The starting design was a 77-residue minibinder that sat against a bacterial DUF1330 domain-containing protein, with its second and third helices laid across a helical stretch of the target and the strands beside it. All structures and binding outcomes here were computed, not measured.

The target sequence: MPAYLIVTATIADREAFLAGYAARAASLVEKFGGKYLMRTPGAVLLEGDFGDGGSVVISEWPSREAALNFWNSPEYGEARALRQGVAHCQVLLIEAPAIGG

The starting binder: SAELEKEVSDEAFEELIEEAKRLGFSEAEINQYAYPILAYGYNTIRDLKELLKVFEKKGQKAGAELAELLIEVVRAQ

Co-folded model of the target and the binder:
């Protein structure tokens, strides 16, 4: 069953985030078998406390295990440290039937 | 200048992707450097020039080339 990482990112330092964290994260998603479905700015918060005005990232993974292998990898741990103090992120992992089908 | 305020349209970004492919950028380079430009809110030539400086400082040549190409695409519109 596919898994999805759903991320909001409220970015304080865009250049450091993009050139540091985001470039490395994109490489690791590909390396660990993930696929980006969405990377878009301008989230509008309609209710709750979830990523108002931020960017939304959704990646698809072949399984929950594959997503957790990425998330828990030493390589991703190093990349994640690059966004410390640069952005506030909220991250969810779900399992669901494939989108579109 | 007024040029610095010129906005990146969806059409300009689509043209960037087409041009990057013609120039031989890999899918990995486009995924690492082009799509994040859109994703993280780089909306004007001013924004792109700031990003270009960062890519140059960090030695991220593919990122710098893609940001520069997008500036030229936007200028042409």

On the binder's second helix, Asn31 hydrogen-bonded to target Arg39, Ala39 rested against that same arginine, and Tyr40 nestled among target Ile11, Phe17, Ala22, Ser55 and Val57. The following loop and third helix covered target Arg14, Glu15, Leu18 and Ala19. This design was the first reference, meaning the best design so far, from which each variant was made.

The first variant, Asp47Leu+Val54Met, left the predicted hold on the target looser than the reference's. Binder Asp47 had formed a salt bridge with target Arg14, and binder Val54 had leaned on target Glu15. The variant could not be placed reliably, so its contacts were unknown. Leucine cannot pair with a positive charge, which may explain the loss, although the longer methionine could have contributed.

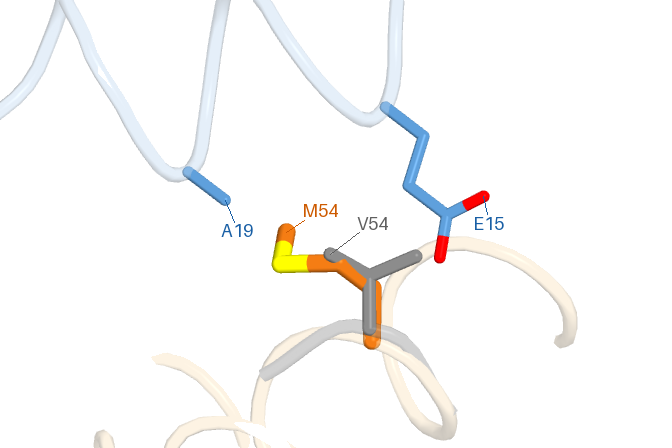
Val54Met near target Glu15 and Ala19, with the old side chain in gray, the new one in orange and target residues in blue. The close-ups each come from a single predicted structure, whose polar contacts are dashed; a bond that most other predictions lack is treated as absent in the text.

With Ile37Met+Phe55Leu+Gln60Met in place, predicted binding rose. Binder position 37 only grazed target Leu18, before and after. Leu55 touched target Leu18 and Ala19 more lightly than phenylalanine had, and Met60 stayed against Ala19 but lost glutamine's hydrogen bond to its backbone. Elsewhere, binder Tyr42 gained a hydrogen bond to target Glu15. These mixed changes did not clearly explain the improvement. All three edits entered the reference.

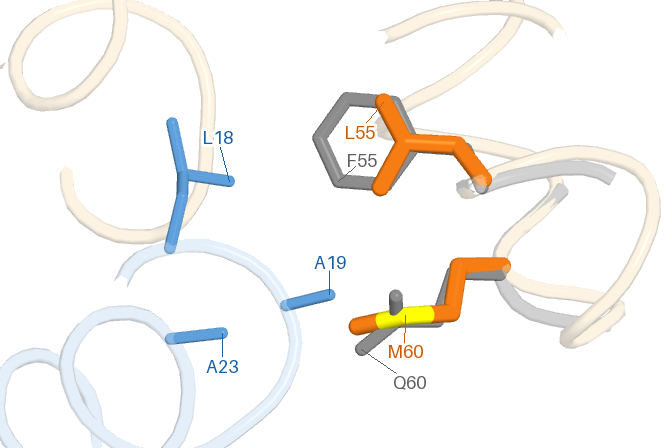
Gln60Met and Phe55Leu beside target Leu18, Ala19 and Ala23.

Once the binder underwent Asn31Asp+Gln32Asp, its complex was expected to form far less readily. Asn31 had hydrogen-bonded to target Arg39, and Gln32 had rested on target Ala23. An aspartate might seem a natural partner for arginine, yet no dependable binding arrangement emerged. Perhaps two adjacent negative charges were too costly to draw out of water where neutral amides had fitted.

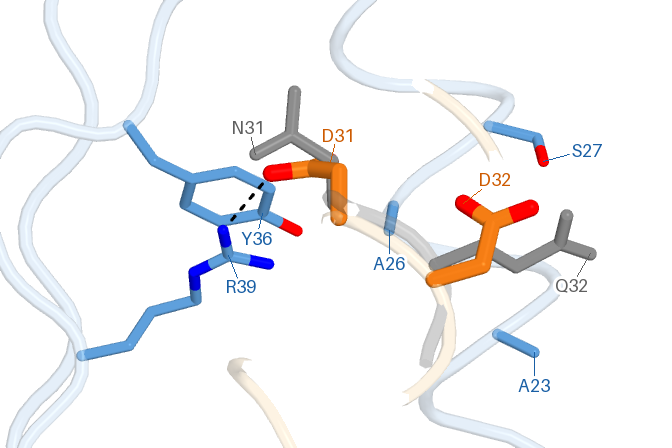
Asn31Asp and Gln32Asp with target Ala23, Ala26, Ser27, Tyr36 and Arg39.

Leu16Phe+Tyr42Phe was worth a look, because it greatly improved predicted binding. Position 16, on the binder's first helix, made no lasting target contact in either form. Phe42 kept the ring against target Arg14, Glu15 and Leu18 while giving up tyrosine's hydrogen bonds. Binder Leu51 and Leu55 settled onto target Glu15 and Ala19, respectively, and binder Tyr35 eased off target Arg39. The ring may have seated better without a hydroxyl to satisfy, but an indirect effect of Phe16 remained possible. Both edits were carried forward.

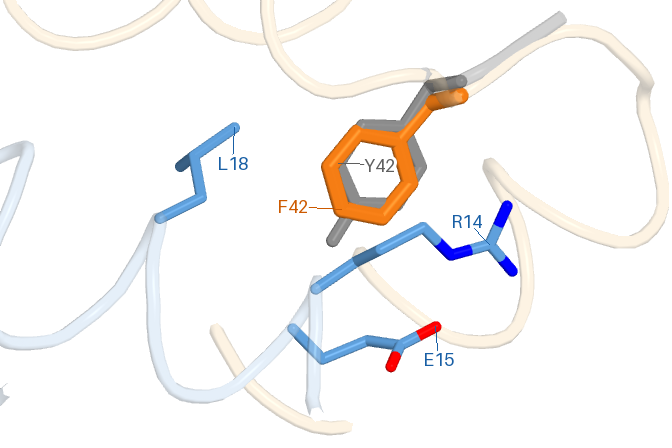
Tyr42Phe alongside target Arg14, Glu15 and Leu18.

Against this reference, Ala28Met+Tyr33Ile+Asp47Ile lost heavily on predicted binding. Binder Ala28 had only brushed target Glu30, and binder Tyr33 had done the same at target Leu18 and Ala23. Asp47 had the more substantial interaction, its salt bridge to target Arg14. Removing that charge was a plausible cause, though the variant gave no trustworthy structure in which to check.

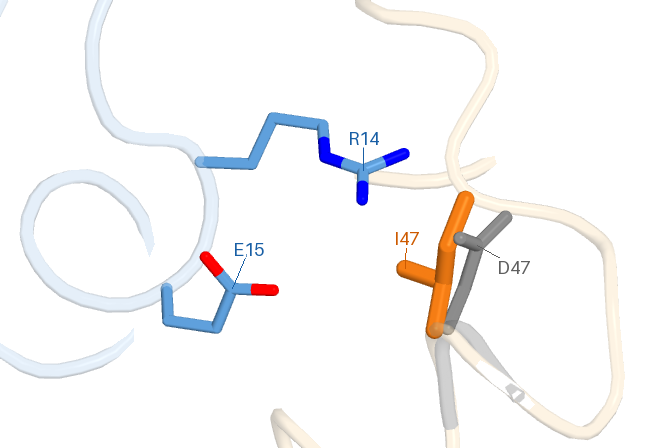
Asp47Ile near target Arg14 and Glu15, with the variant laid onto the earlier design's pose.

Ala39Glu+Glu50Lys+Gly59Lys left the modelled hold far looser. Binder Glu39 gained a salt bridge to target Arg39 and reached target Val57, but binder Asn31 lost a hydrogen bond to that arginine and binder Tyr40 lost its contact with that valine. Lys50 still lay against target Glu15, and position 59 remained out of steady contact. The larger residue at 39 seemed to make its contacts at its neighbours' expense.

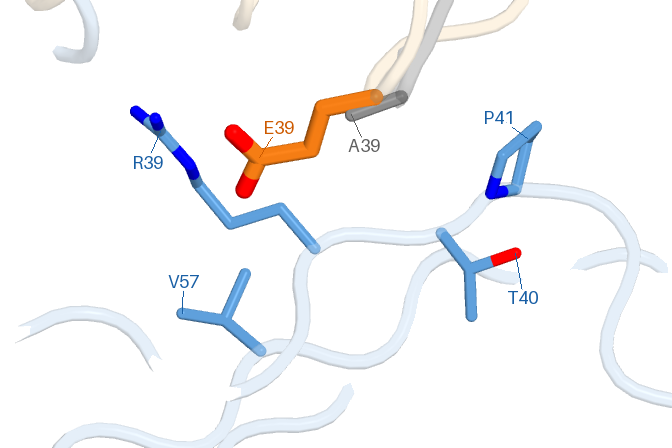
Ala39Glu among target Arg39, Thr40, Pro41 and Val57.

With Tyr40Ala+Gly41Tyr+Phe42Glu in place, computed binding fell sharply, and the binder had no convincing placement. The edits removed the ring lodged between the target's helix and strands, along with the ring covering target Arg14, Glu15 and Leu18. They also replaced a loop glycine whose backbone had hydrogen-bonded to Arg14. Lost nonpolar packing probably mattered, and a strained loop may have added to it.

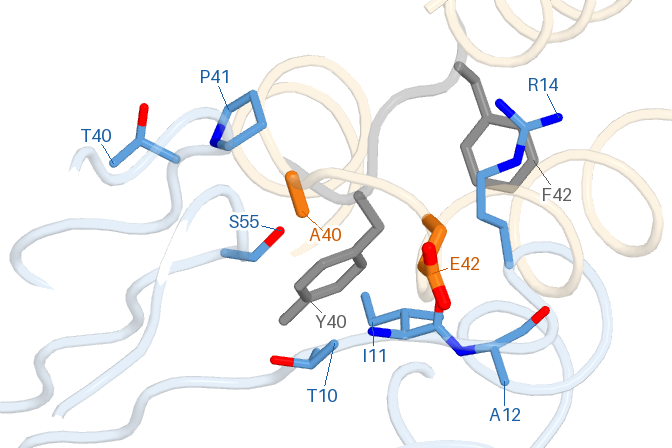
Tyr40Ala and Phe42Glu, overlaid on the earlier design's pose, with target residues including Ile11, Arg14 and Ser55.

After Leu38Arg+Glu50Arg+Met60Gln, the complex was predicted to form more readily. The returning Gln60 restored the hydrogen bond to the backbone of target Ala19. Arg50 lay against target Glu15, replacing a like charge with an opposite one, although no salt bridge appeared. Arg38, like the leucine before it, only skimmed target Pro41, and binder Tyr33 moved onto target Ala23. The hydrogen bond and the better charge match could both have helped. This variant became the reference.

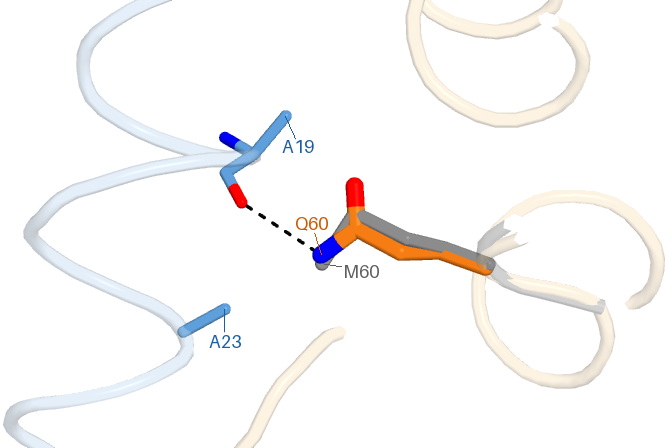
Met60Gln next to target Ala19 and Ala23.

Gln32Lys+Met37Ile+Ala39Glu deserved a look, because it greatly impaired predicted binding. Lys32 stayed on target Ala23 but lacked glutamine's hydrogen bond to its backbone, while position 37 remained marginal. Glu39 again paired with target Arg39, and binder Asn31 again lost a hydrogen bond there. The backbone bond from binder position 39 to target Ser55 also disappeared, as did binder Tyr33's packing against Ala23. The new salt bridge apparently could not repay those losses.

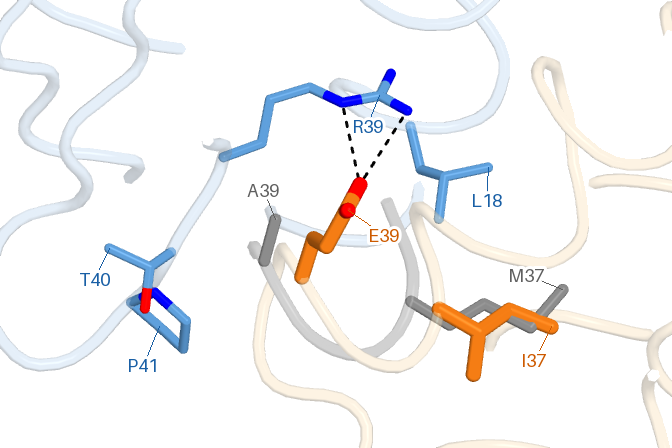
Ala39Glu and Met37Ile with target Leu18, Arg39, Thr40 and Pro41.

Compared with the reference, Tyr33Trp+Ala39Val+Asp47Phe was predicted to lose on binding by a wide margin. The original residues had met target Ala23, Arg39 and Arg14, respectively, and each replacement was bulkier. No reliable complex emerged. Branched valine suits a helix less well than alanine, and phenylalanine cannot supply a salt bridge, so several causes were plausible.

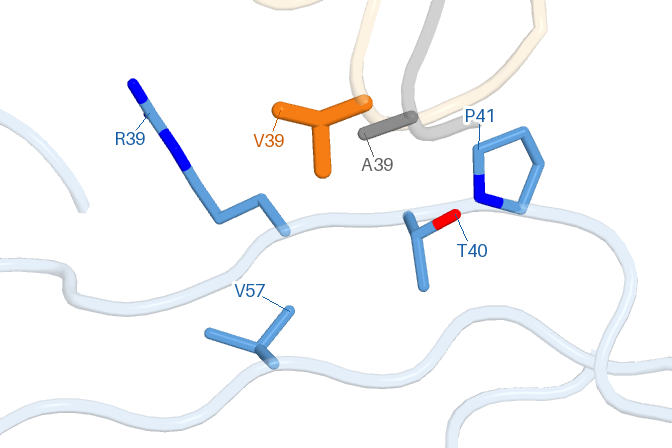
Ala39Val near target Arg39, Thr40, Pro41 and Val57.

Ala39Leu+Tyr40Trp+Gln60Ile made the expected hold much looser. Trp40 touched the same target residues as tyrosine had, and Leu39 extended from target Arg39 to Thr40. However, Ile60 could not hydrogen-bond to the backbone of target Ala19, and binder Asn31 lost a hydrogen bond to target Arg39. Extra nonpolar bulk appeared to be a poor exchange for those polar contacts.

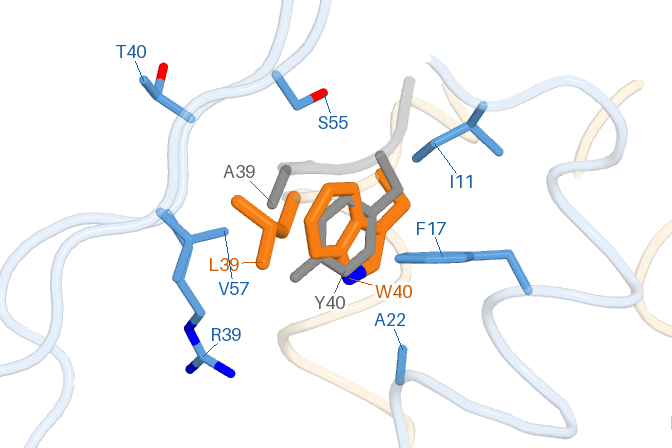
Tyr40Trp and Ala39Leu amid target Ile11, Phe17, Ala22, Arg39, Thr40, Ser55 and Val57.

With Tyr33Leu+Ala39Gly+Asp47Tyr in place, modelled binding dropped steeply, and the binder's position became uncertain. Glycine removed the methyl group that had rested on target Arg39, and may have loosened the helix. Because the ring against target Ala23 and the salt bridge to target Arg14 went too, the effect of shrinking binder position 39 could not be separated out.

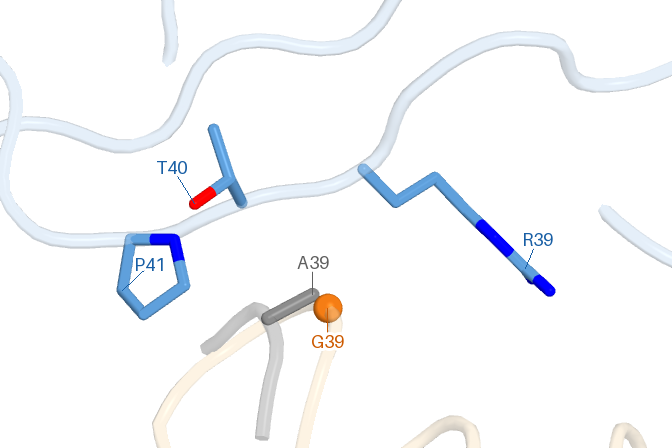
Ala39Gly beside target Arg39, Thr40 and Pro41.

When the binder underwent Glu18Arg+Ala28Ser+Gln32Ala, its complex was expected to form about as readily as before. Binder position 18 had no persistent target contact either way. Ser28 gained a hydrogen bond to target Glu30, while Ala32 gave up glutamine's hydrogen bond and packing at target Ala23, merely grazing it and Ala26. Gain and loss may have cancelled, or this edge may have mattered little. The reference stayed unchanged.

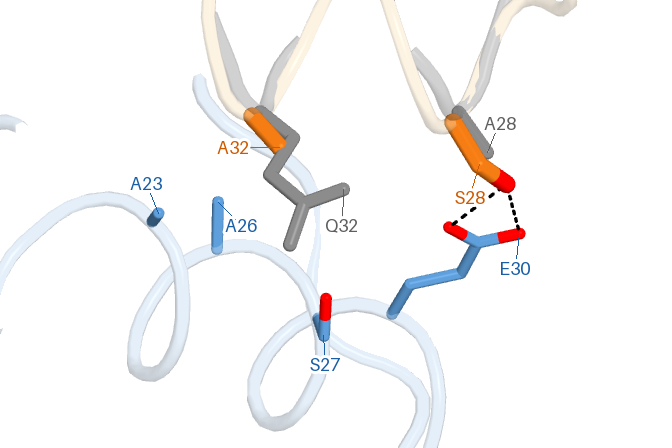
Gln32Ala and Ala28Ser along target Ala23, Ala26, Ser27 and Glu30.

Ala28Ser+Met37Ile+Ala39Glu merited attention, because it severely weakened computed binding. Ser28 again bonded to target Glu30, Ile37 hardly met target Leu18, and Glu39 bridged to target Arg39 while losing the backbone bond to target Ser55. Binder Asn31 and Gln32 each lost a hydrogen bond, and binder Tyr40 left target Val57. Since Ser28 had been tolerated in the previous variant, suspicion fell mainly on the recurring glutamate.

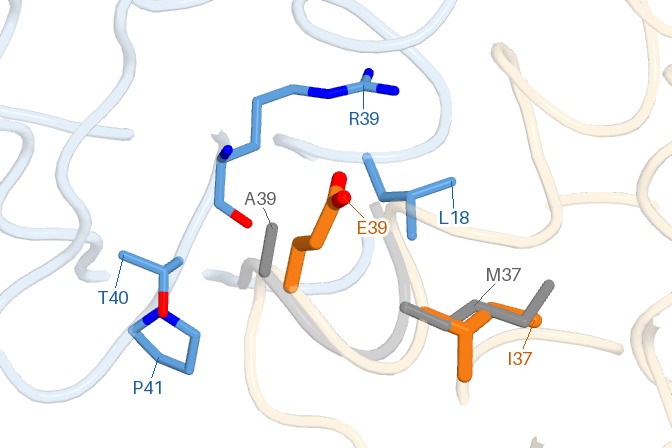
Ala39Glu and Met37Ile shown with target Leu18, Arg39, Thr40 and Pro41.

Against the reference, Tyr35Glu+Pro36Ala+Leu51Phe lost badly on predicted binding. Position 35 stayed at the fringe of target Arg39, while Ala36 kept proline's contact with target Leu18 but lost the one with that arginine. Phe51 spread beyond target Glu15 and Leu18 to Ala19, where binder Leu55 lost its packing, and binder Tyr40 picked up Leu18. The larger ring may have displaced its neighbour, but these modest shifts did not fully explain so large a drop.

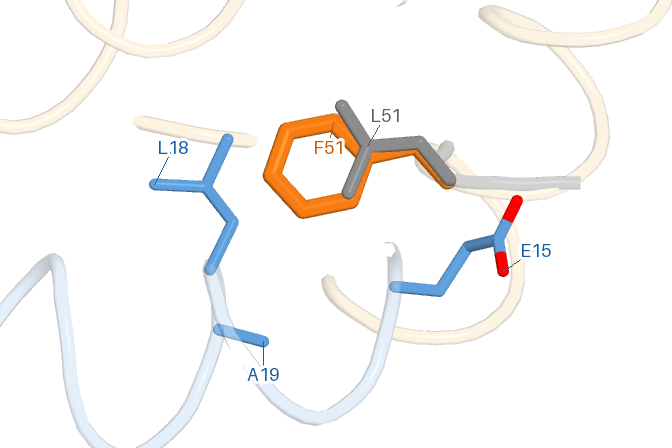
Leu51Phe facing target Glu15, Leu18 and Ala19.

Ala28Asn+Phe42Tyr+Asp47Gln left the predicted hold looser. Asn28 rested on target Glu30, Tyr42 recovered its hydrogen bonds to target Arg14 and Glu15, and binder Gln32, Tyr35 and Tyr40 added contacts. Gln47, however, lost the salt bridge to Arg14 and only brushed Glu15. The missing charge, the returning hydroxyl or both probably outweighed the additions.

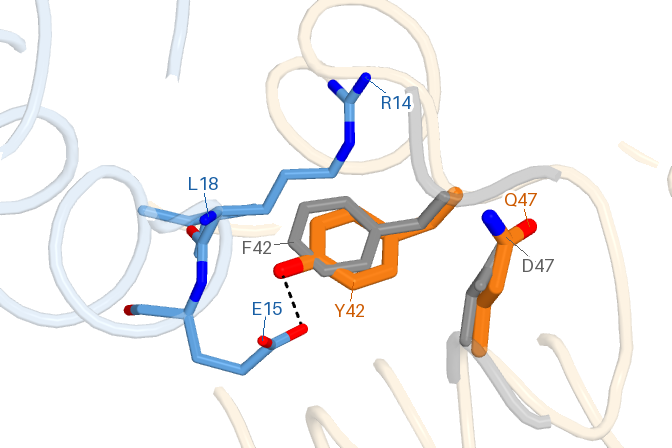
Phe42Tyr and Asp47Gln by target Arg14, Glu15 and Leu18.

The best design overall was therefore the eighth variant, which differed from the start by Leu16Phe+Ile37Met+Leu38Arg+Tyr42Phe+Glu50Arg+Phe55Leu. Its interface was modelled with confidence, and its predicted binding was far better than the starting design's.

Its sequence: SAELEKEVSDEAFEEFIEEAKRLGFSEAEINQYAYPMRAYGFNTIRDLKRLLKVLEKKGQKAGAELAELLIEVVRAQ

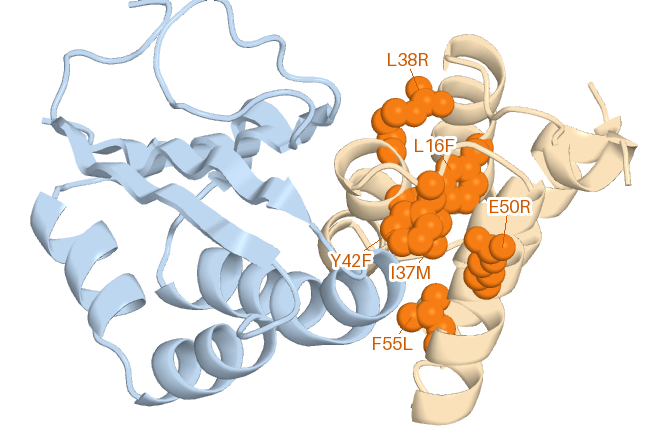
The whole final complex, with the target in pale blue, the binder in pale orange and side chains that differ from the start as orange spheres.

Because edits always came in groups, the preferences at individual positions were inferences. The predictions favored an aromatic centre on the binder: Tyr40 between the target's helix and strands, and phenylalanine rather than tyrosine at 42 over target Arg14, Glu15 and Leu18, with Gly41 linking them. Beside these, they favored compact Pro36 and Ala39 against target Arg39, and leucines at binder positions 51 and 55 along the target helix.

Around that centre, they favored matched polar partners: binder Asp47 for target Arg14, arginine rather than glutamate at binder position 50 near target Glu15, and the binder's neutral amides Asn31 and Gln60 for target Arg39 and the backbone of target Ala19. The things to avoid were stripping the central rings, placing acids at both 31 and 32, removing the charge at 47 and replacing Ala39. At that position, even a new salt bridge came with lost neighbouring contacts and much weaker predicted binding.